Engineer: The target is Sjogrens syndrome scleroderma autoantigen 1 from Thermoprotei, possibly one domain of it: MEAEVDPVKKMAELIKAGAVMLAETCPYPGCGLPLFRLKTGEVVCPVHGRVYLVKTEEEARAVKTSVSLAMTLDRIEERALMEMNAMLSERGEIDPTELIRWLEVVERVRRIKSVIASRPSSTK

The starting nanobody, numbered sequentially, is: QLQLVESGGGLVQAGGSMRLSCAASGSIRNDAMGWHRQAPGKQRELVAAIWNGRTFYDDSVKGRFTISRDNTKNTVYLQMNSLKVEDTAVYYCARTLLDGPIIAYWGQGTQVTVSS

Structure prediction before any mutation:
């Protein structure tokens, strides 16, 4: 038997995990469920997941840019890992130069992700 | 830094009508626009939303409220008819970006008071 996501059950799980129910509700059209702030400070809808509540259009653009970059970096890292795994699965000798190139990509991606993760989200 | 600016609120008799407006500084063509309200001691609730030619209304306001948008003026409207005392609340305009992460922000709100 398949279990559907039950908003009430998800809300209970969030409360049990220490999330705080906010006065604001999910802004996704037609949703209207209460939003929750996790202990990490992140805001989530029980059904739609991560939601970014900001105060200005400038902040909205900054968040959109930052999140889009993080998503692209994740995809780049995934692709690099796939390429290296393919090299390891092939018969014959591994080309060390090509492997090093992919490792450098991963190192750069992880360094950039670290910088993004440490940026404060400044508001008034 | 511009934000959403609500207008049109005030005092109205039960059974009356009122139109709220919300002006945005940039194009709203591709955004979800909506109205939320919060009565004293209650949770903020979604009242109406408009997105990509579709509309949503909370059951408590269906048939009485109409959301519309004017993309050339970057303005969204809430026409409220047959108002009830229970509609008394602060009404907030909301703008939600949906073409990636869900990002939302609100105006300062406008008070709507419905008297019997």
């Amino acid at each position: 038997m398949e279990a559907e996501v039950d908003p009430v059950k998800k809300m209970a799980e969030l409360i049990k995990a220490g999330a705080v129910m906010l006065a604001e509700t999910c802004p996704y059209p037609g949703c209207g469920l209460p939003l929750f702030r996790l202990k990490t400070g992140e805001v989530v809808c029980p059904v739609h997941g991560r939601v970014y509540l900001v105060k200005t259009e400038e902040e909205a653009r900054a968040v959109k840019t930052s999140v889009s970059l993080a998503m692209t970096l994740d995809r780049i890292e995934e692709r690099a890992l796939m390429e290296m795994n393919a090299m390891l699965s092939e018969r014959g000798e591994i080309d060390p130069t090509e492997l090093i190139r992919w490792l450098e990509v991963v190192e750069r991606v992880r360094r950039i992700k670290s910088v993004i993760a440490s940026r404060p989200s400044s508001t008034k | 830094q511009l934000q959403l600016v609500e207008s049109g609120g005030g005092l109205v008799q039960a059974g009356g009508s009122m139109r709220l407006s919300c002006a945005a500084s940039g194009s709203i063509r591709n955004d979800a626009m909506g109205w939320h309200r919060q009565a004293p001691g209650k949770q903020r609730e979604l009242v109406a939303a408009i997105w990509n030619g579709r509309t949503f209304y909370d059951d408590s306001v269906k048939g009485r409220f109409t959301i519309s948008r004017d993309n050339t003026k970057n303005t969204v409207y809430l026409q409220m008819n047959s108002l009830k005392v229970e509609d008394t609340a602060v009404y907030y305009c909301a703008r939600t970006l949906l073409d990636g992460p869900i990002i939302a922000y609100w105006g300062q709100g406008t008070q709507v008071t419905v008297s019997s």

Where does it sit?

Analyst: Every structure and outcome here is predicted, not measured. The binder's CDR3 pairs backbones with target Tyr52 and Val54, while its Ile103 packs between those residues and a neighboring helix. Binder Ala32, Ala49, Trp51, Thr96 and Leu98 gather around the target's Pro27–Pro29 loop.

Engineer: What happens with W51P/L98P?

Analyst: Predicted binding is much weaker, and no reliable pose emerges. Both original side chains touch target Pro29, with the leucine also reaching Tyr28. Prolines may distort the binder loops supplying those contacts.

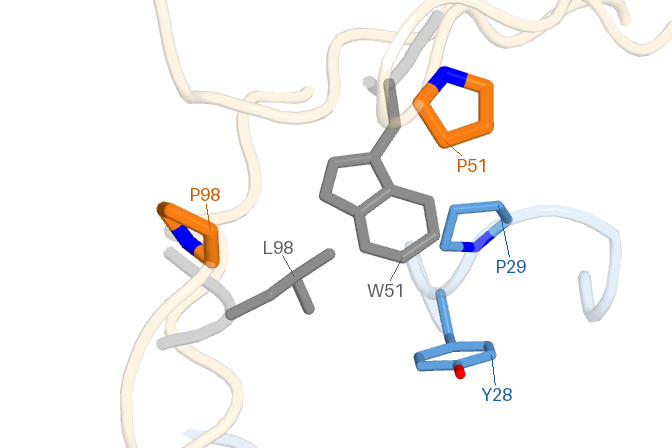
W51P/L98P beside target Tyr28 and Pro29, with old side chains gray, new ones orange and target residues blue. In every panel, a dashed line is a polar contact in that particular model; the text counts only contacts that most of the models share.

Engineer: And W51Y/L97M?

Analyst: Predicted binding is stronger, making this the working design. Binder Tyr51 keeps an aromatic ring against target Pro29, which binder Phe56 now also touches. The flexible methionine settles against target Ala60, which leucine only grazes. Either change could be responsible.

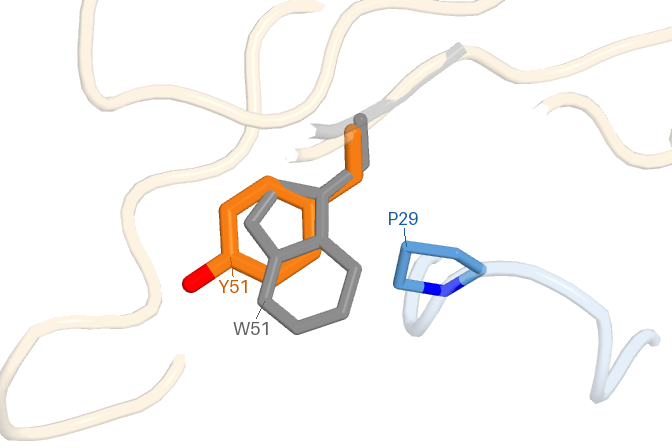
W51Y beside target Pro29.

Engineer: How does I102Q/A104G fare?

Analyst: It makes predicted binding far weaker. Backbone pairing survives, and glutamine adds a hydrogen bond to target Arg50's backbone, but gives up target His48. Glycine loses target Pro27, and binder Ile103 loses target Tyr52. The new bond apparently cannot replace that packing.

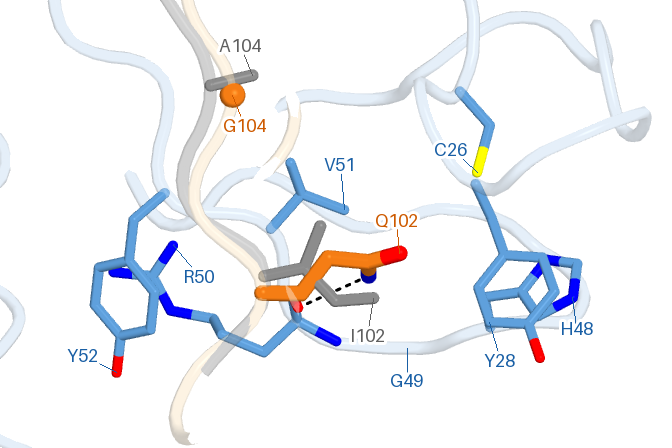
I102Q/A104G near target His48, Arg50, Val51 and Tyr52.

Engineer: What about T96S/P101A?

Analyst: Weaker binding is predicted. Serine retains threonine's contact with target Pro27, and binder Ile102 gains target Pro27 and Tyr28. However, proline spans target Tyr52 and Val67, whereas alanine reaches only Tyr52, so the lost helix contact may matter.

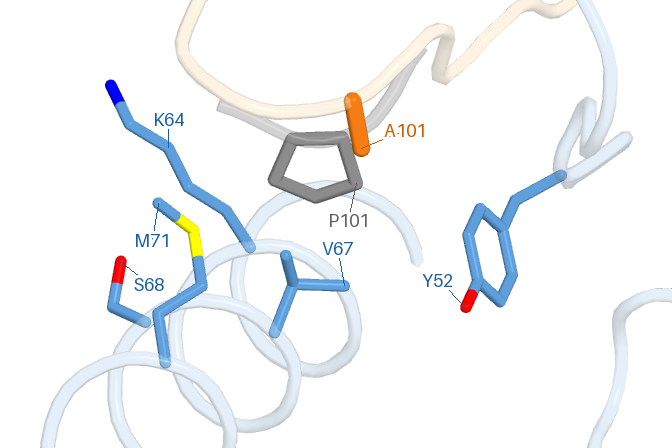
P101A near target Tyr52, Val67 and Met71.

Engineer: And P101A/I102P?

Analyst: This variant has weaker predicted binding. Alanine again misses target Val67. Binder Pro102 keeps a backbone hydrogen bond with target Tyr52 but loses isoleucine's packing against His48 and Val51, suggesting that the pairing needs side-chain support.

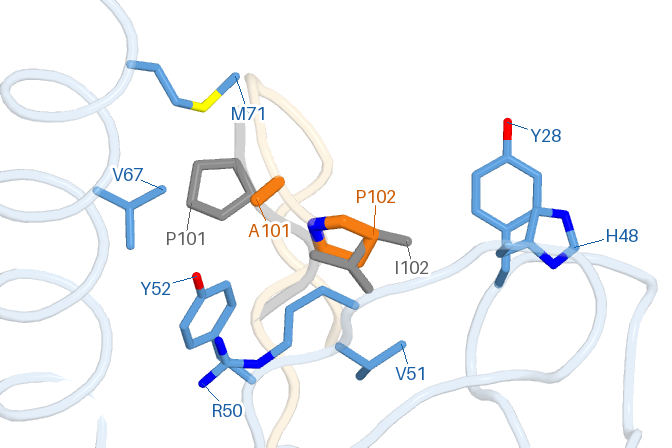
P101A/I102P near target His48, Val51, Tyr52 and Val67.

Engineer: What does Y51V/P101S do?

Analyst: Predicted binding weakens. Valine still touches target Pro29, but the small, polar serine keeps only target Tyr52, losing Val67. New contacts from binder Arg44 and Ile102 apparently do not compensate.

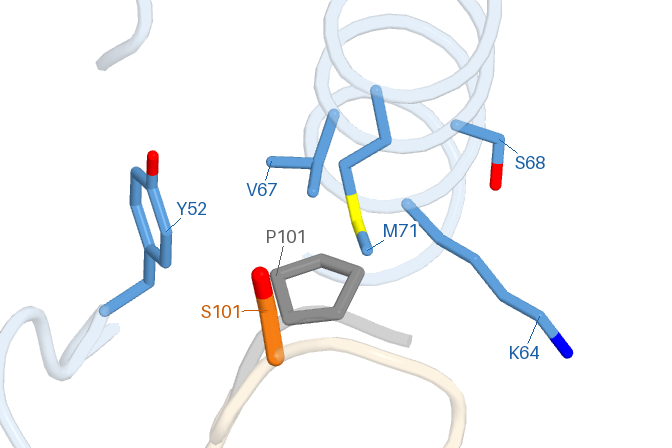
P101S near target Tyr52, Lys64 and Val67.

Engineer: How about P101Q/Y105A?

Analyst: Binding is predicted to be much weaker, with no dependable pose. The proline against target Tyr52 and Val67 becomes polar and flexible, while the ring against target Val54 disappears. Both changes plausibly loosen CDR3.

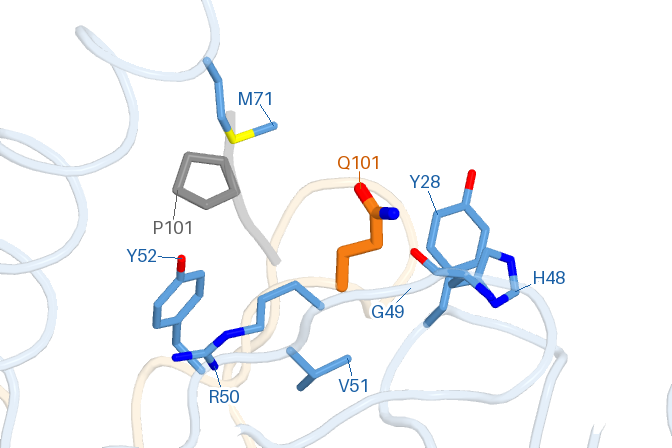
P101Q, laid onto the earlier design's pose, near target His48, Arg50 and Tyr52.

Engineer: And I102K/I103V?

Analyst: Predicted binding is far weaker. Lysine gains target Tyr28 and a hydrogen bond to His48's backbone, but loses Val51. Valine, a carbon shorter than isoleucine, no longer reaches target Lys64. Poorer nonpolar filling is a likely explanation.

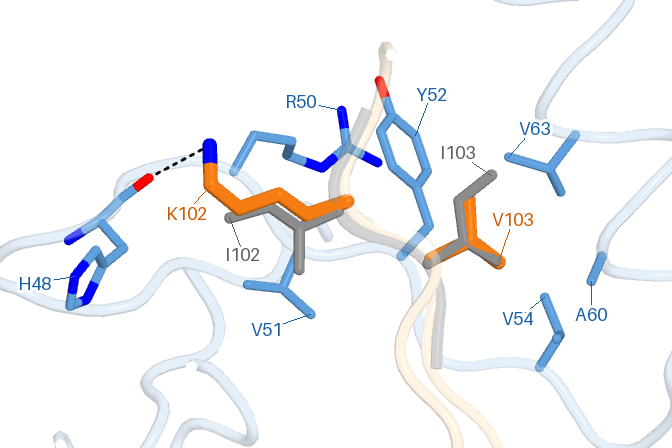
I102K/I103V near target His48, Val51, Tyr52 and Val54.

Engineer: What comes of A32P/P101G?

Analyst: Much weaker predicted binding, and the placement is uncertain. In the working design, the alanine meets target Pro29 and the proline meets target Tyr52 and Val67. Constraining CDR1 while freeing CDR3 may disturb both patches.

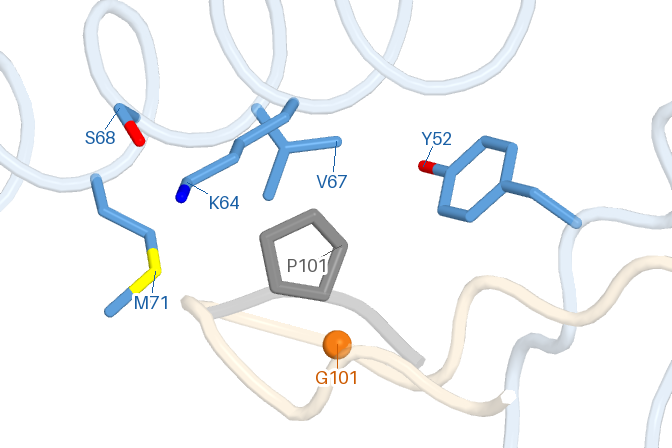
P101G near target Tyr52, Val67 and Ser68.

Engineer: What about L98V/Y105R?

Analyst: Stronger binding is predicted, and both changes join the working design. Arginine keeps tyrosine's contact with target Val54, adds Ala60 and forms a salt bridge with Glu57. Its hydrocarbon stem and positive tip seem suited to this nonpolar patch beside an acid. Valine retains target Tyr28 but loses Pro29, and binder Met97 gains target Lys64. Neither change can take sole credit.

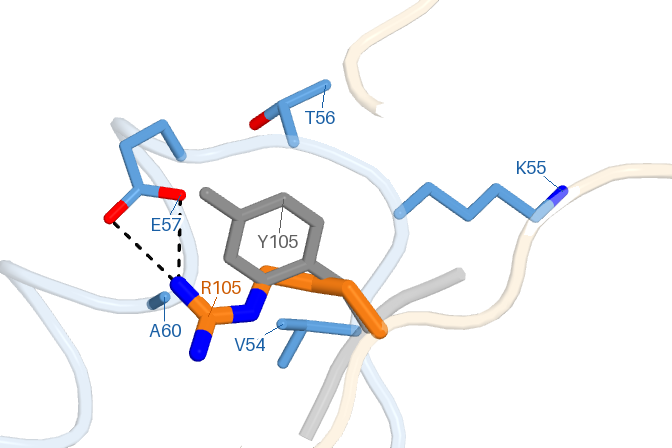
Y105R near target Val54, Glu57 and Ala60.

Engineer: And A94L/T96A?

Analyst: Predicted binding strengthens, so these also carry forward. Leucine rests against target Pro27, which binder Ala94 scarcely reaches, and the new Ala96 preserves threonine's contact there. Binder Val98 gains target Pro29, while binder Ile102 trades target Tyr28 and His48 for Pro27. Together they may enclose that nonpolar ring better, although binder Pro101 loses target Met71.

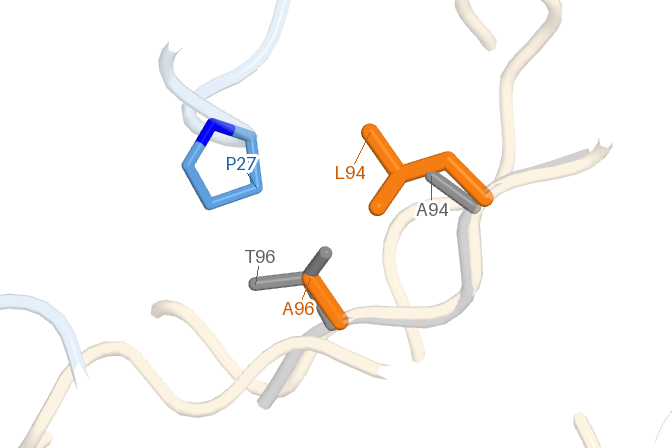
A94L/T96A beside target Pro27.

Engineer: How does A32W/D99Q do?

Analyst: It leaves predicted binding much weaker. Tryptophan still touches target Pro29, but binder Ala49 and Tyr51 lose that residue, and binder Leu46 loses target Gly30. The bulky ring probably wedges the surfaces apart. Binder position 99 has no consistent contact before or after.

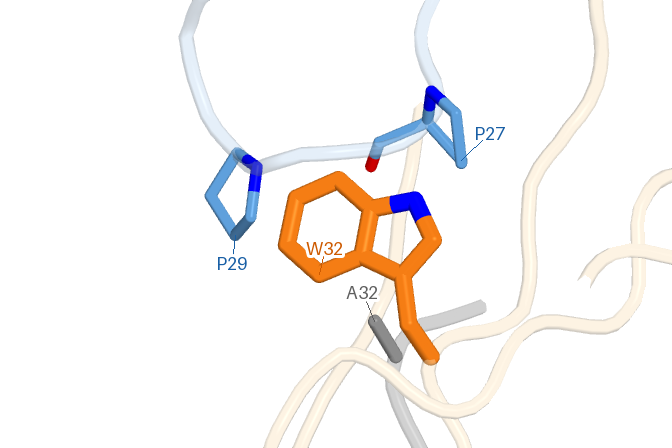
A32W beside target Pro27 and Pro29.

Engineer: What happens with P101N/A104S?

Analyst: Far weaker binding is predicted, without a trustworthy pose. Polar groups replace the proline against target Tyr52 and Val67 and the alanine against target Pro27. Burying them without hydrogen-bond partners could be costly.

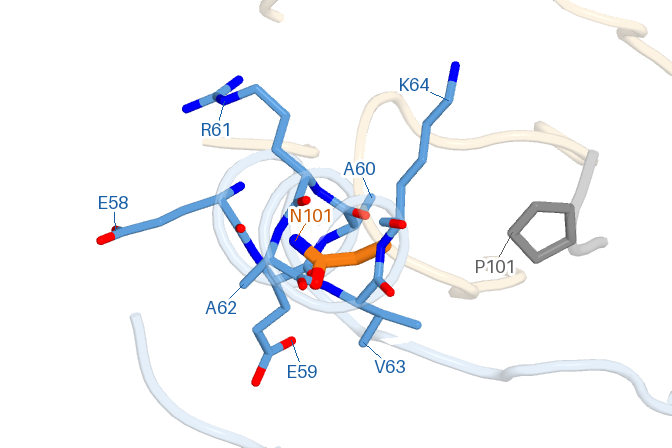
P101N, laid onto the earlier design's pose, near target Ala60, Val63 and Lys64.

Engineer: And I103W/A104L?

Analyst: Predicted binding weakens sharply, leaving the pose unresolved. Binder Ile103 already fits among target Tyr52, Val54, Ala60, Val63 and Lys64, and binder Ala104 faces target Pro27. Larger side chains may keep the backbones from pairing.

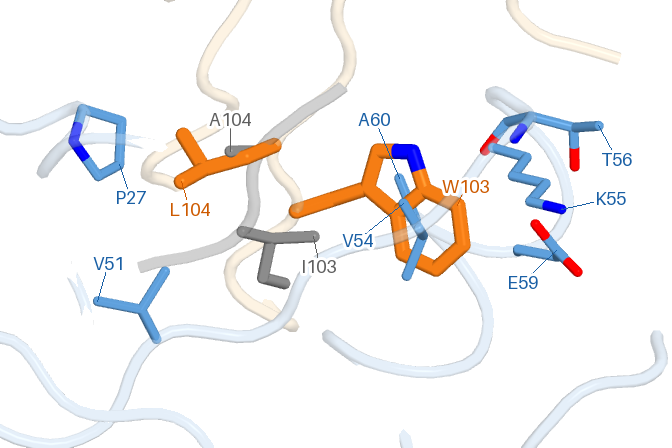
I103W/A104L, laid onto the earlier design's pose, near target Pro27, Val54 and Ala60.

Engineer: What about D99P/I103L?

Analyst: Here predicted binding is much weaker. Leucine matches isoleucine's size but branches differently, and loses target Val54 and Ala60. Binder Arg95 loses its salt bridge to target Glu57, and binder Met97 loses target Ala60. Proline, like the aspartate, makes no lasting contact, but could reshape CDR3.

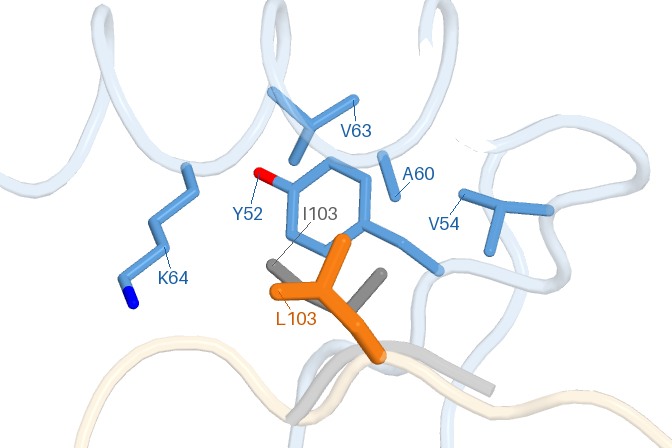
I103L among target Tyr52, Val54, Ala60, Val63 and Lys64.

Engineer: How does A32L/A104W fare?

Analyst: The prediction is far weaker binding, with no convincing placement. The original alanines sit against target Pro29 and Pro27 respectively, where there is probably little room for added bulk.

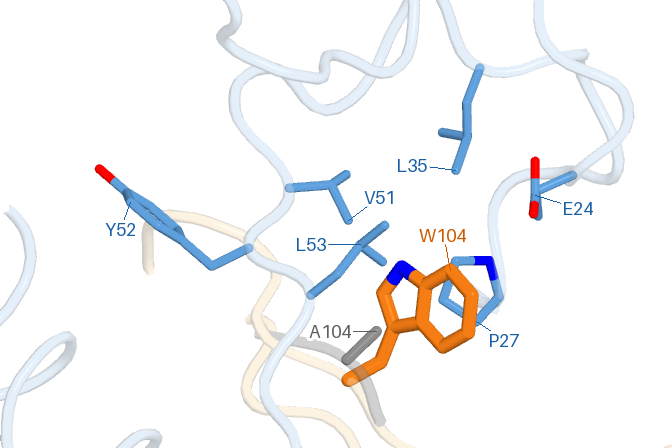
A104W near target Pro27, Val51 and Leu53.

Engineer: And A32R/A96G?

Analyst: Predicted binding becomes much weaker. Arginine reaches target Pro27 as well as Pro29, but glycine only brushes Pro27. Despite gains around target Thr56 and Glu57, binder Leu46 loses target Gly30, and binder Ala49 and Phe56 lose target Pro29. This resembles the apparent crowding with A32W.

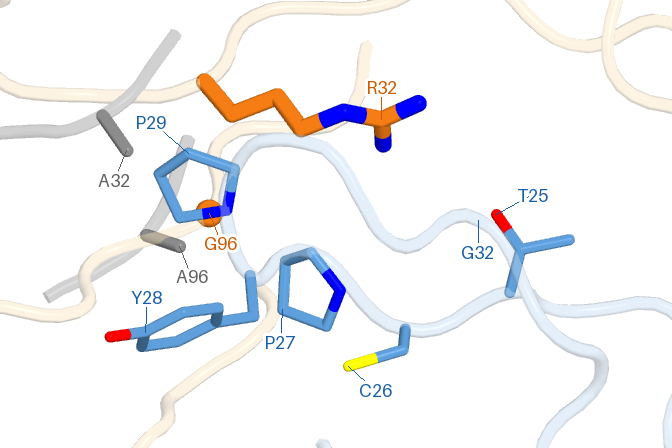
A32R/A96G near target Pro27, Tyr28 and Pro29.

Engineer: What does Y51W/I102L do?

Analyst: Predicted binding is essentially unchanged, so the working design stays. Either aromatic ring touches target Pro29. Leucine keeps target Val51 and the backbone bond to Tyr52, exchanging Pro27 for His48. Both changes seem tolerated, though opposing effects could cancel.

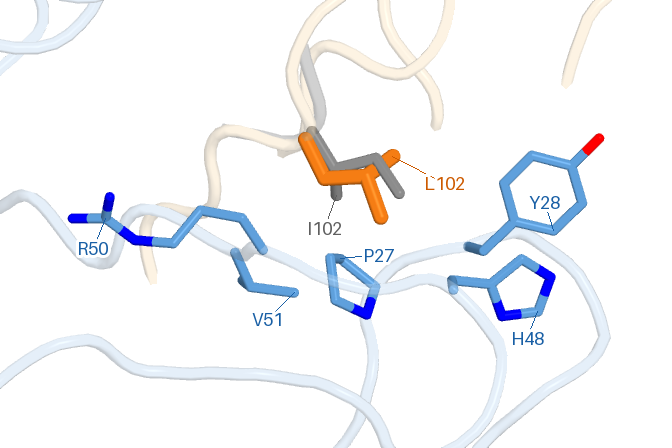
I102L near target Pro27, His48 and Val51.

Engineer: Which design is best overall?

Analyst: The one carrying W51Y/A94L/T96A/L97M/L98V/Y105R, with far stronger predicted binding than the start: QLQLVESGGGLVQAGGSMRLSCAASGSIRNDAMGWHRQAPGKQRELVAAIYNGRTFYDDSVKGRFTISRDNTKNTVYLQMNSLKVEDTAVYYCLRAMVDGPIIARWGQGTQVTVSS

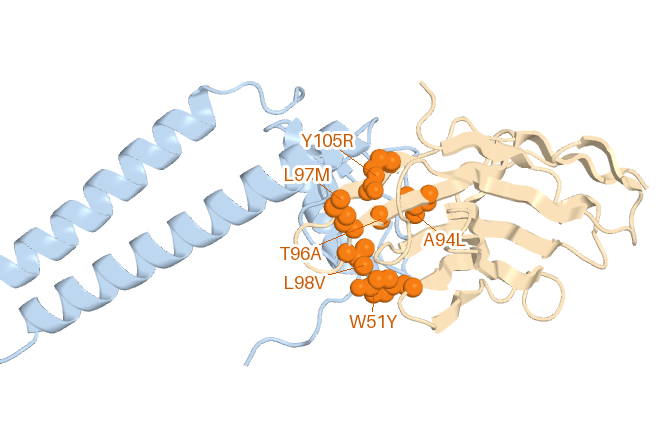
The final complex, with target pale blue, binder pale orange and side chains differing from the start as orange spheres.

Engineer: What does this target want from a binder?

Analyst: The changes come in pairs, so individual preferences are inferences. The predictions favor a CDR3 whose backbone pairs with target Tyr52 and Val54, supported by proline at binder position 101, isoleucine or leucine at 102, isoleucine at 103 and a small alanine at 104. Toward the target helix, they favor binder Met97 for packing, with Arg95 and Arg105 meeting target Glu57.

Around target Pro27 and Pro29, they favor a snug, largely nonpolar binder surface: Leu94, Ala96, Val98, an aromatic ring at 51 and alanine at 32. They argue against bulk at binder positions 32 and 104, polar replacements at 101 and 102, reshaping Ile103, and new prolines or glycines in the binding loops.